Client: Which surface does my nanobody cover on its target, an RNA-binding S4 domain-containing protein from a candidate division TA06 bacterium?

Target: MRLDLFLKTSRLIRKRTFAKKVCDAGLVKVDGQNARPAKEIREGQTISIQTPTRLLEVKVVRIPKGNVSKNDAVSLYQIIKDEYQE

Starting nanobody: QVQLQESGGGLVQAGGSLRLSCAASGSSISDYYMGWYRQAPGKQRELVAHSFTSGITQYADSVKGRFTISRDNAKNTVYLQMNSLKPEDTAVYYCNAVSKEGLFFPADYWGQGTQVTVSS

Modelled complex:
């Protein structure tokens, strides 16, 4: 699954077009490396989203095979770190 | 919009327990991802526990097995039961509500915080 689609499907980022822009801005890493929107995501990888005010890191738990409900979206990942910076 | 007010903080000896409460008003907590964060002096505000609308809970590794997040929909209140407290748990604890439309770039709502102090 593409990184931008995973970010949208997991509801980490609401809109796929915004997920693509965030990746293109260099704010997203996969396993510590900057990642393009088209990067293929696999189970067990770590996704980080870093802004000046927040660091969110998640582990990919499951890549969905079909549609995922809004309530089930949180089952796709495990939060490793979520920090707010001053 | 939701308004959040924490209570239940205080001074406790190491090994003790506290129960924090987060009373919500203006909206039902059933519409939000709810969480507890904490901030020690000179540190970043960090996640302690999340309660998702699905009923799934997630915890920071440092509190797993000692802390429990729970909801009471009838009281529109979220709790943090803190057991086996350590001096390292000393912090201001903040309640957080996040709309389920997106975790990273949503409108966040925060309480004012409640101080927890654990003496050795």

Consultant: Numbering each chain sequentially, CDR3 covers a hydrophobic patch around target Leu12, Ile13, Phe18 and Ile49, bordered by arginines. CDR2 lies along target Asn71 to Ile79, and the framework meets Asp82 to Glu86. All structures and binding effects here are computed and would need confirming by experiment.

Client: What does D108S do?

Consultant: Binder Asp108, in CDR3, hydrogen-bonds to target Tyr84. Predicted binding is essentially unchanged, so the starting design remains the running best. Serine makes no lasting contact, suggesting that this bond is dispensable.

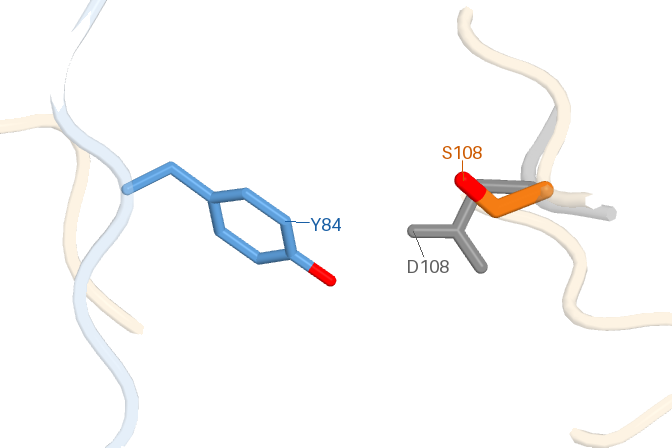
D108S beside target Tyr84, with the old side chain gray, the new one orange and target residues blue. The close-ups each come from a single predicted structure, whose polar contacts are dashed; the description keeps to bonds found in a majority of the models.

Client: What about Q58F?

Consultant: In CDR2, Gln58 hydrogen-bonds to the backbone of target Tyr77 and Ile79, and both touches and bonds to Gln78. Predicted affinity is much lower, and the mutation is dropped. No reliable pose emerges, but phenylalanine cannot supply those hydrogen bonds, a likely cause.

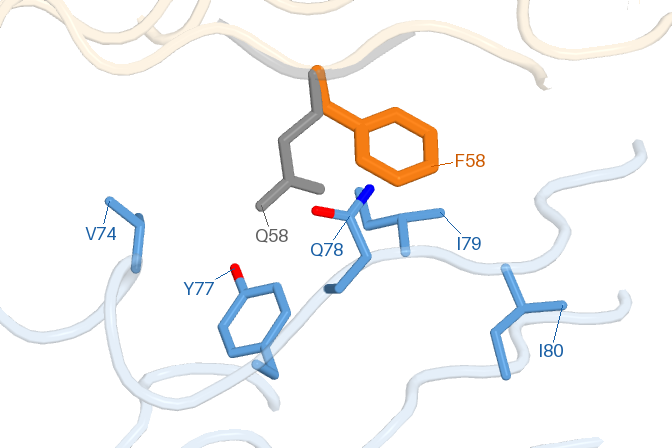
Q58F, overlaid on the earlier pose, near target Tyr77, Gln78 and Ile79.

Client: And F52I with G102P?

Consultant: Phe52 in CDR2 rests against target Val74, while Gly102 in CDR3 grazes Arg11 and Leu12. The pair is predicted to destabilize the complex greatly and is discarded. The variant cannot be placed confidently. Lost aromatic packing or a proline-constrained loop could be responsible.

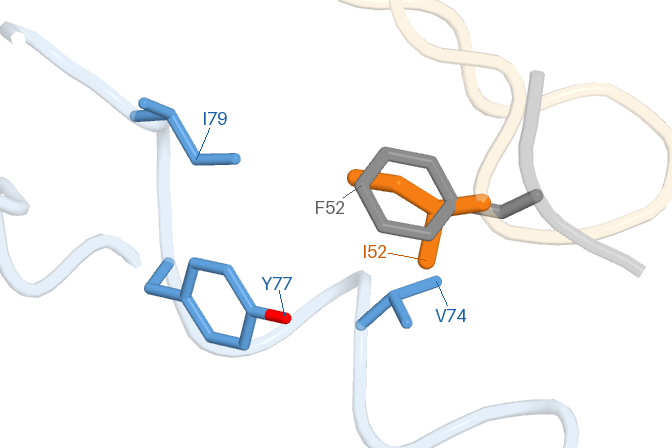
F52I, overlaid on the earlier pose, near target Val74, Tyr77 and Ile79.

Client: How does E101G fare?

Consultant: Glu101 in CDR3 only brushes target Arg11 and Arg14. Predicted binding is much stronger, making this the running best. Glycine just grazes Arg14, and binder Asp108 loses its bond to target Tyr84, so contacts don't explain the gain. Perhaps glycine lets the loop settle more comfortably.

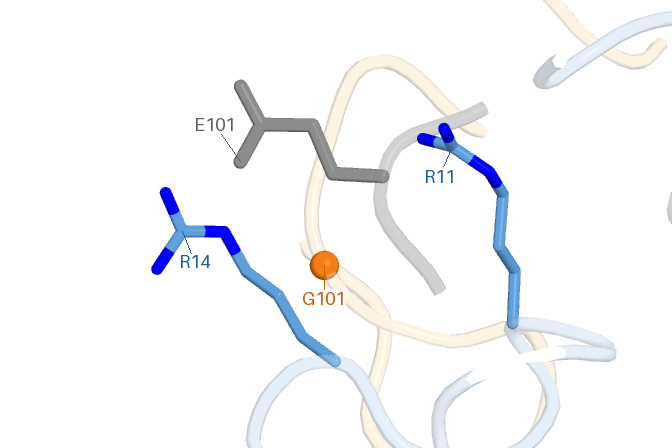
E101G beside target Arg11 and Arg14.

Client: What happens on adding V98K and D108S?

Consultant: Within CDR3, Val98 has no persistent target contact, and Asp108 now only skims Tyr84. The modelled interface improves, and both mutations join the running best. Lys98 hydrogen-bonds to target Tyr84, despite lying near the likewise positive Arg54. Binder Phe52 gains packing against target Tyr77, and binder Leu103 against Leu56, while some framework and CDR2 contacts disappear. Lysine's reach may help, but neither mutation is isolated in this background.

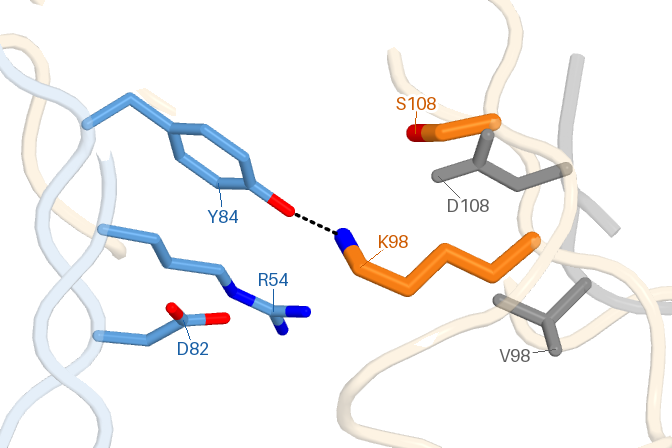
V98K and D108S near target Arg54, Asp82 and Tyr84.

Client: What about F104M?

Consultant: Phe104 in CDR3 sits against target Ile49, Thr51, Arg54 and Leu56, its backbone bonding to Leu12 and Arg54. Predicted affinity is higher, and this variant becomes the running best. Methionine keeps these contacts except Thr51. Its flexible hydrophobic chain may fit the pocket more easily than a rigid ring.

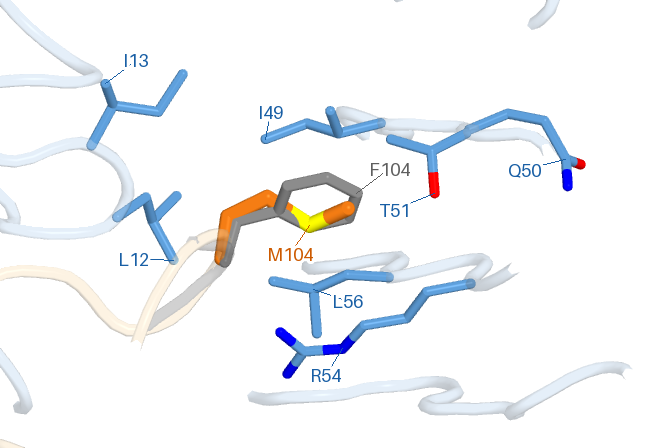
F104M among target Leu12, Ile49, Thr51, Arg54 and Leu56.

Client: And T57I together with M104F?

Consultant: Thr57 in CDR2 has no regular target partner, while binder Met104 occupies the pocket by target Ile49 and Leu56. Predicted binding is much weaker, so neither mutation stays. Ile57 makes no lasting contact, Phe104 regains Thr51, and the backbone of binder Lys100 bonds to target Arg14. Undoing the methionine probably contributes, but the contacts don't explain so large a loss.

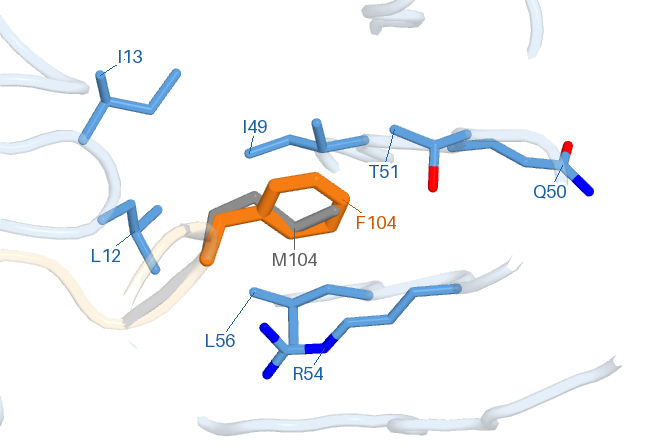
M104F among target Ile49, Thr51, Arg54 and Leu56.

Client: What does F105I do?

Consultant: Phe105 in CDR3 nestles against target Ile13, Phe18, Val22 and Thr51. The modelled interface deteriorates, so phenylalanine stays. Isoleucine merely brushes target Arg54, while binder Met104 loses its backbone bond to that residue and gains packing against Leu12 and Ile13. A smaller, branched side chain apparently cannot span the patch.

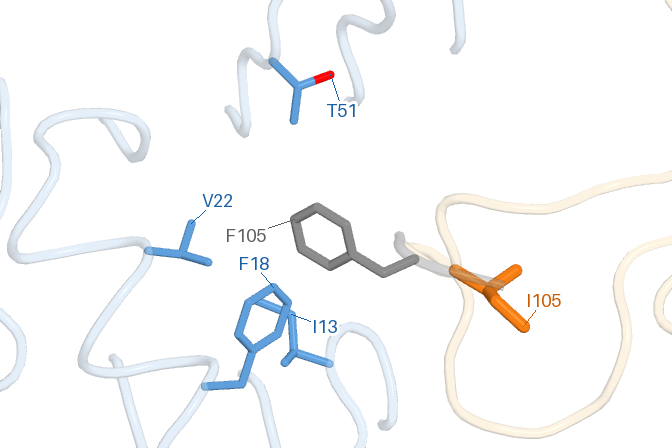
F105I near target Ile13, Phe18, Val22 and Thr51.

Client: How about L103R?

Consultant: Leu103 in CDR3 contacts target Leu12, Leu56 and Tyr77, with backbone bonds to Arg11, Leu12 and Arg54. Predicted binding is sharply reduced, and the running best stands. Arginine keeps the backbone bonds but loses Leu56 and Tyr77, and brings positive charge near Arg54. Binder Phe52 and Gln44 also part from target Tyr77 and Glu83, respectively. Lost hydrophobic packing is the likely cost, perhaps compounded by repulsion.

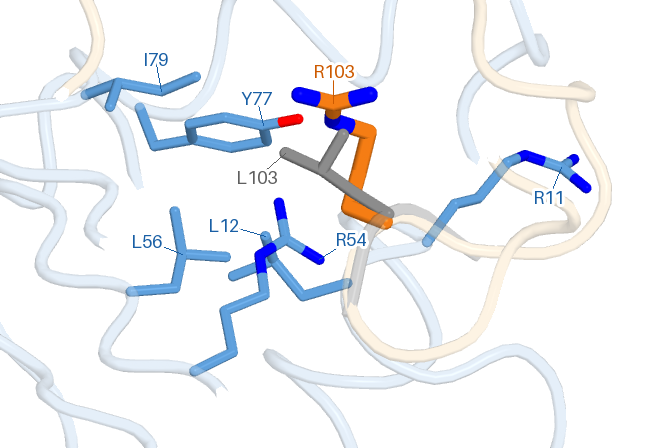
L103R among target Leu12, Arg54, Leu56 and Tyr77.

Client: What about G55D with M104F?

Consultant: Gly55 in CDR2 makes no sustained contact, and binder Met104 lies against target Ile49, Arg54 and Leu56. Predicted affinity is lower, so the pair is dropped. Asp55 finds no partner, Phe104 again reaches Thr51, and binder Ser54 leaves target Asn71. This fits a preference for methionine, though the aspartate's share is unknown.

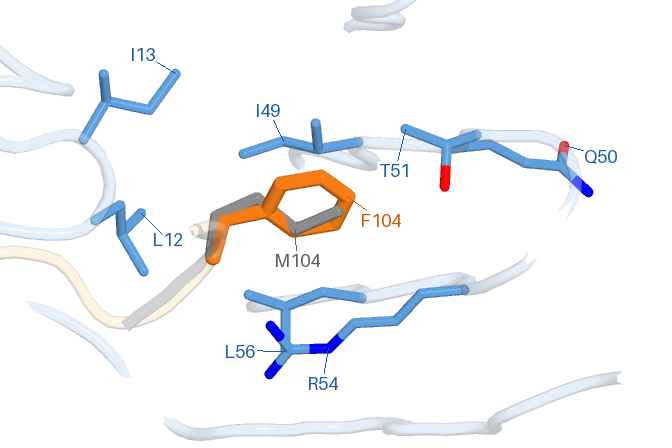
M104F beside target Leu12, Ile49, Thr51 and Leu56.

Client: And L103T?

Consultant: Binder Leu103 bridges target Leu12, Leu56 and Tyr77. This mutation is predicted to destabilize the complex severely and is not kept. Threonine retains the backbone bonds and adds a hydrogen bond to Tyr77, but packs only against Leu12. A polar bond seems a poor substitute for leucine's hydrophobic bulk.

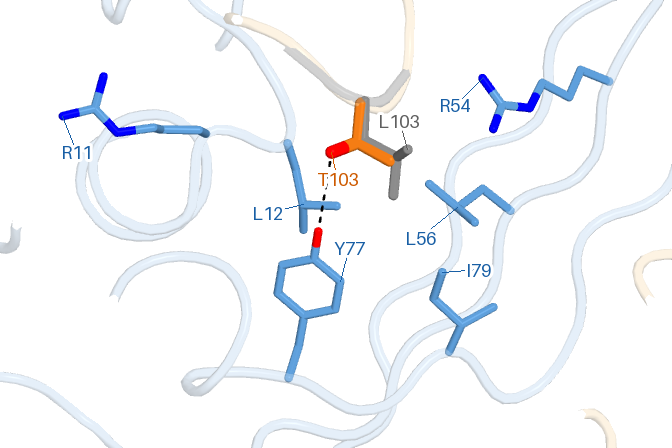
L103T near target Leu12, Leu56 and Tyr77.

Client: What does K98Y do?

Consultant: Binder Lys98 bonds to target Tyr84, close to Arg54. Predicted binding is weaker, so lysine stays. Tyrosine has no stable contact. Binder Tyr33 and His50 pick up target Lys70 and Ile79, respectively, while binder Phe52 loses Tyr77. The lysine's bond may be worth more than relief from charge repulsion.

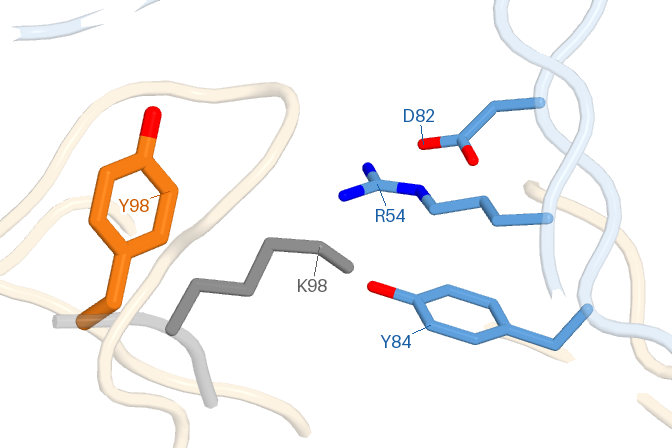
K98Y near target Arg54, Asp82 and Tyr84.

Client: How does L103Q fare?

Consultant: It replaces the binder leucine lying against target Leu12, Leu56 and Tyr77. Predicted affinity is far lower, and leucine is retained. Glutamine preserves the backbone bonds but loses the same packing as arginine does, including that of binder Phe52 and Gln44. Since glutamine is neutral, missing hydrophobic contact looks like the common problem.

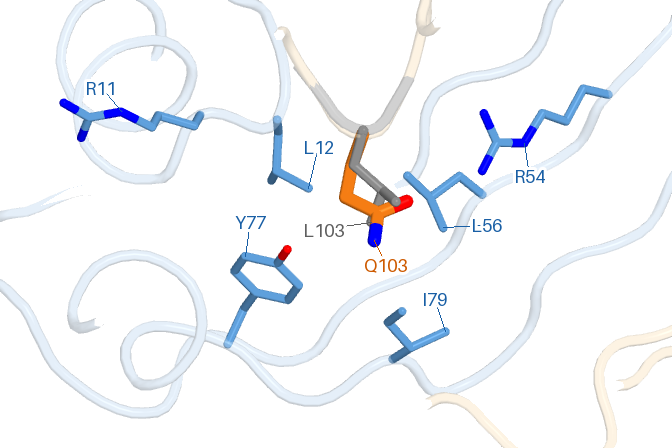
L103Q among target Leu12, Arg54, Leu56 and Tyr77.

Client: What about F105I with P106R?

Consultant: In CDR3, Phe105 covers target Ile13, Phe18, Val22 and Thr51, and Pro106 grazes Arg54. The modelled interface deteriorates greatly, so both are rejected. Isoleucine reaches only Ile13 and Phe18, Arg106 approaches target Arg14, and binder Phe52 and Gln44 again lose packing. The loss exceeds that of F105I alone, suggesting an added cost from repulsion or from losing proline's rigidity.

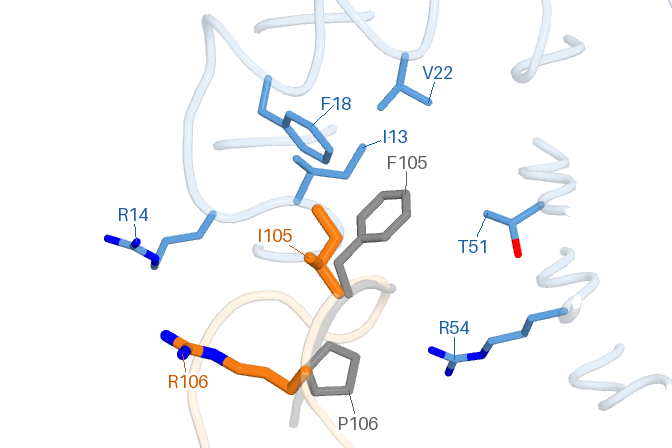
F105I and P106R near target Ile13, Arg14, Phe18 and Arg54.

Client: And Y33R?

Consultant: Tyr33 in CDR1 touches target Val74 in the starting design but has no steady partner in the running best. Predicted binding is about the same, and the mutation is not adopted. Arginine only skims target Arg11, so the position seems peripheral.

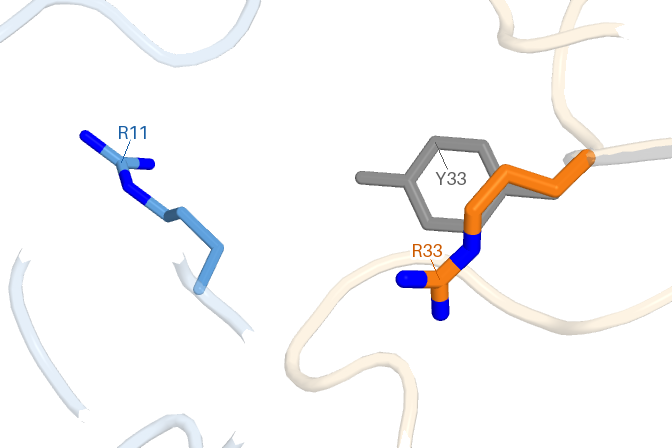
Y33R beside target Arg11.

Client: What do S54D and G101L do together?

Consultant: Ser54 in CDR2 rests on target Asn71, and Gly101 in CDR3 brushes Arg11 and Arg14. Predicted affinity is roughly unchanged, leaving the running best in place. Asp54 hydrogen-bonds to Asn71, which binder Thr53 and Ile56 also engage, and Leu101 leans on Arg14. Binder Phe52 loses target Tyr77. Gains and losses may cancel, and glycine is evidently not the only workable residue at 101.

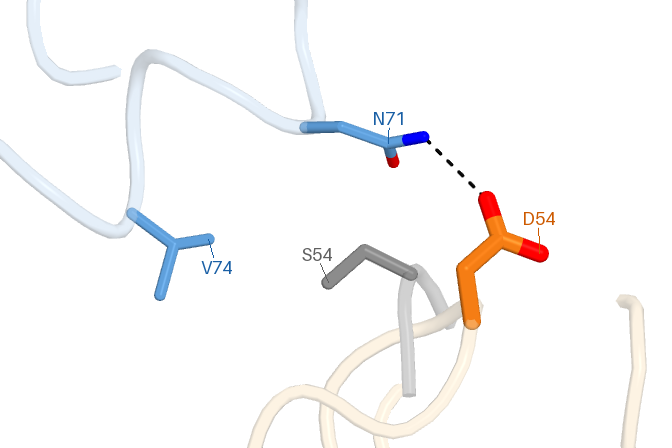
S54D near target Asn71 and Val74.

Client: Which design is best overall?

Consultant: The variant carrying V98K, E101G, F104M and D108S. Its predicted binding is much stronger than the starting design's, and its interface is modelled with confidence.

Final nanobody: QVQLQESGGGLVQAGGSLRLSCAASGSSISDYYMGWYRQAPGKQRELVAHSFTSGITQYADSVKGRFTISRDNAKNTVYLQMNSLKPEDTAVYYCNAKSKGGLMFPASYWGQGTQVTVSS

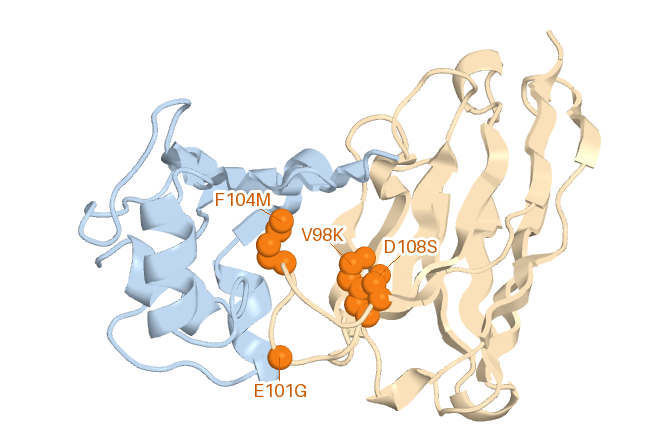
The whole final complex, with the target pale blue, the binder pale orange and the side chains that differ from the start as orange spheres.

Client: So what does this target want from a binder?

Consultant: The predictions favor a hydrophobic CDR3 segment whose backbone bonds to target Arg11, Leu12 and Arg54. That means leucine at 103 to bridge target Leu56 and Tyr77, methionine over phenylalanine at 104 beside Ile49, and phenylalanine at 105 across Ile13, Phe18 and Val22. They also prefer glycine to glutamate at binder position 101, and lysine to tyrosine at 98, within reach of target Tyr84.

In CDR2, they favor keeping Gln58 for its bonds to the target backbone, and probably Phe52, though it is never changed alone. Framework Tyr37, Arg45, Leu47 and Trp110 hold target Asp82 and Tyr84 in the model, but no variant tests them. Binder positions 33 and 108 appear tolerant.

The predictions argue against polar or charged residues at 103, a smaller branched residue at 105, phenylalanine at 58, and probably arginine at 106 near target Arg14. An extra hydrogen bond is not expected to repay the loss of central hydrophobic packing.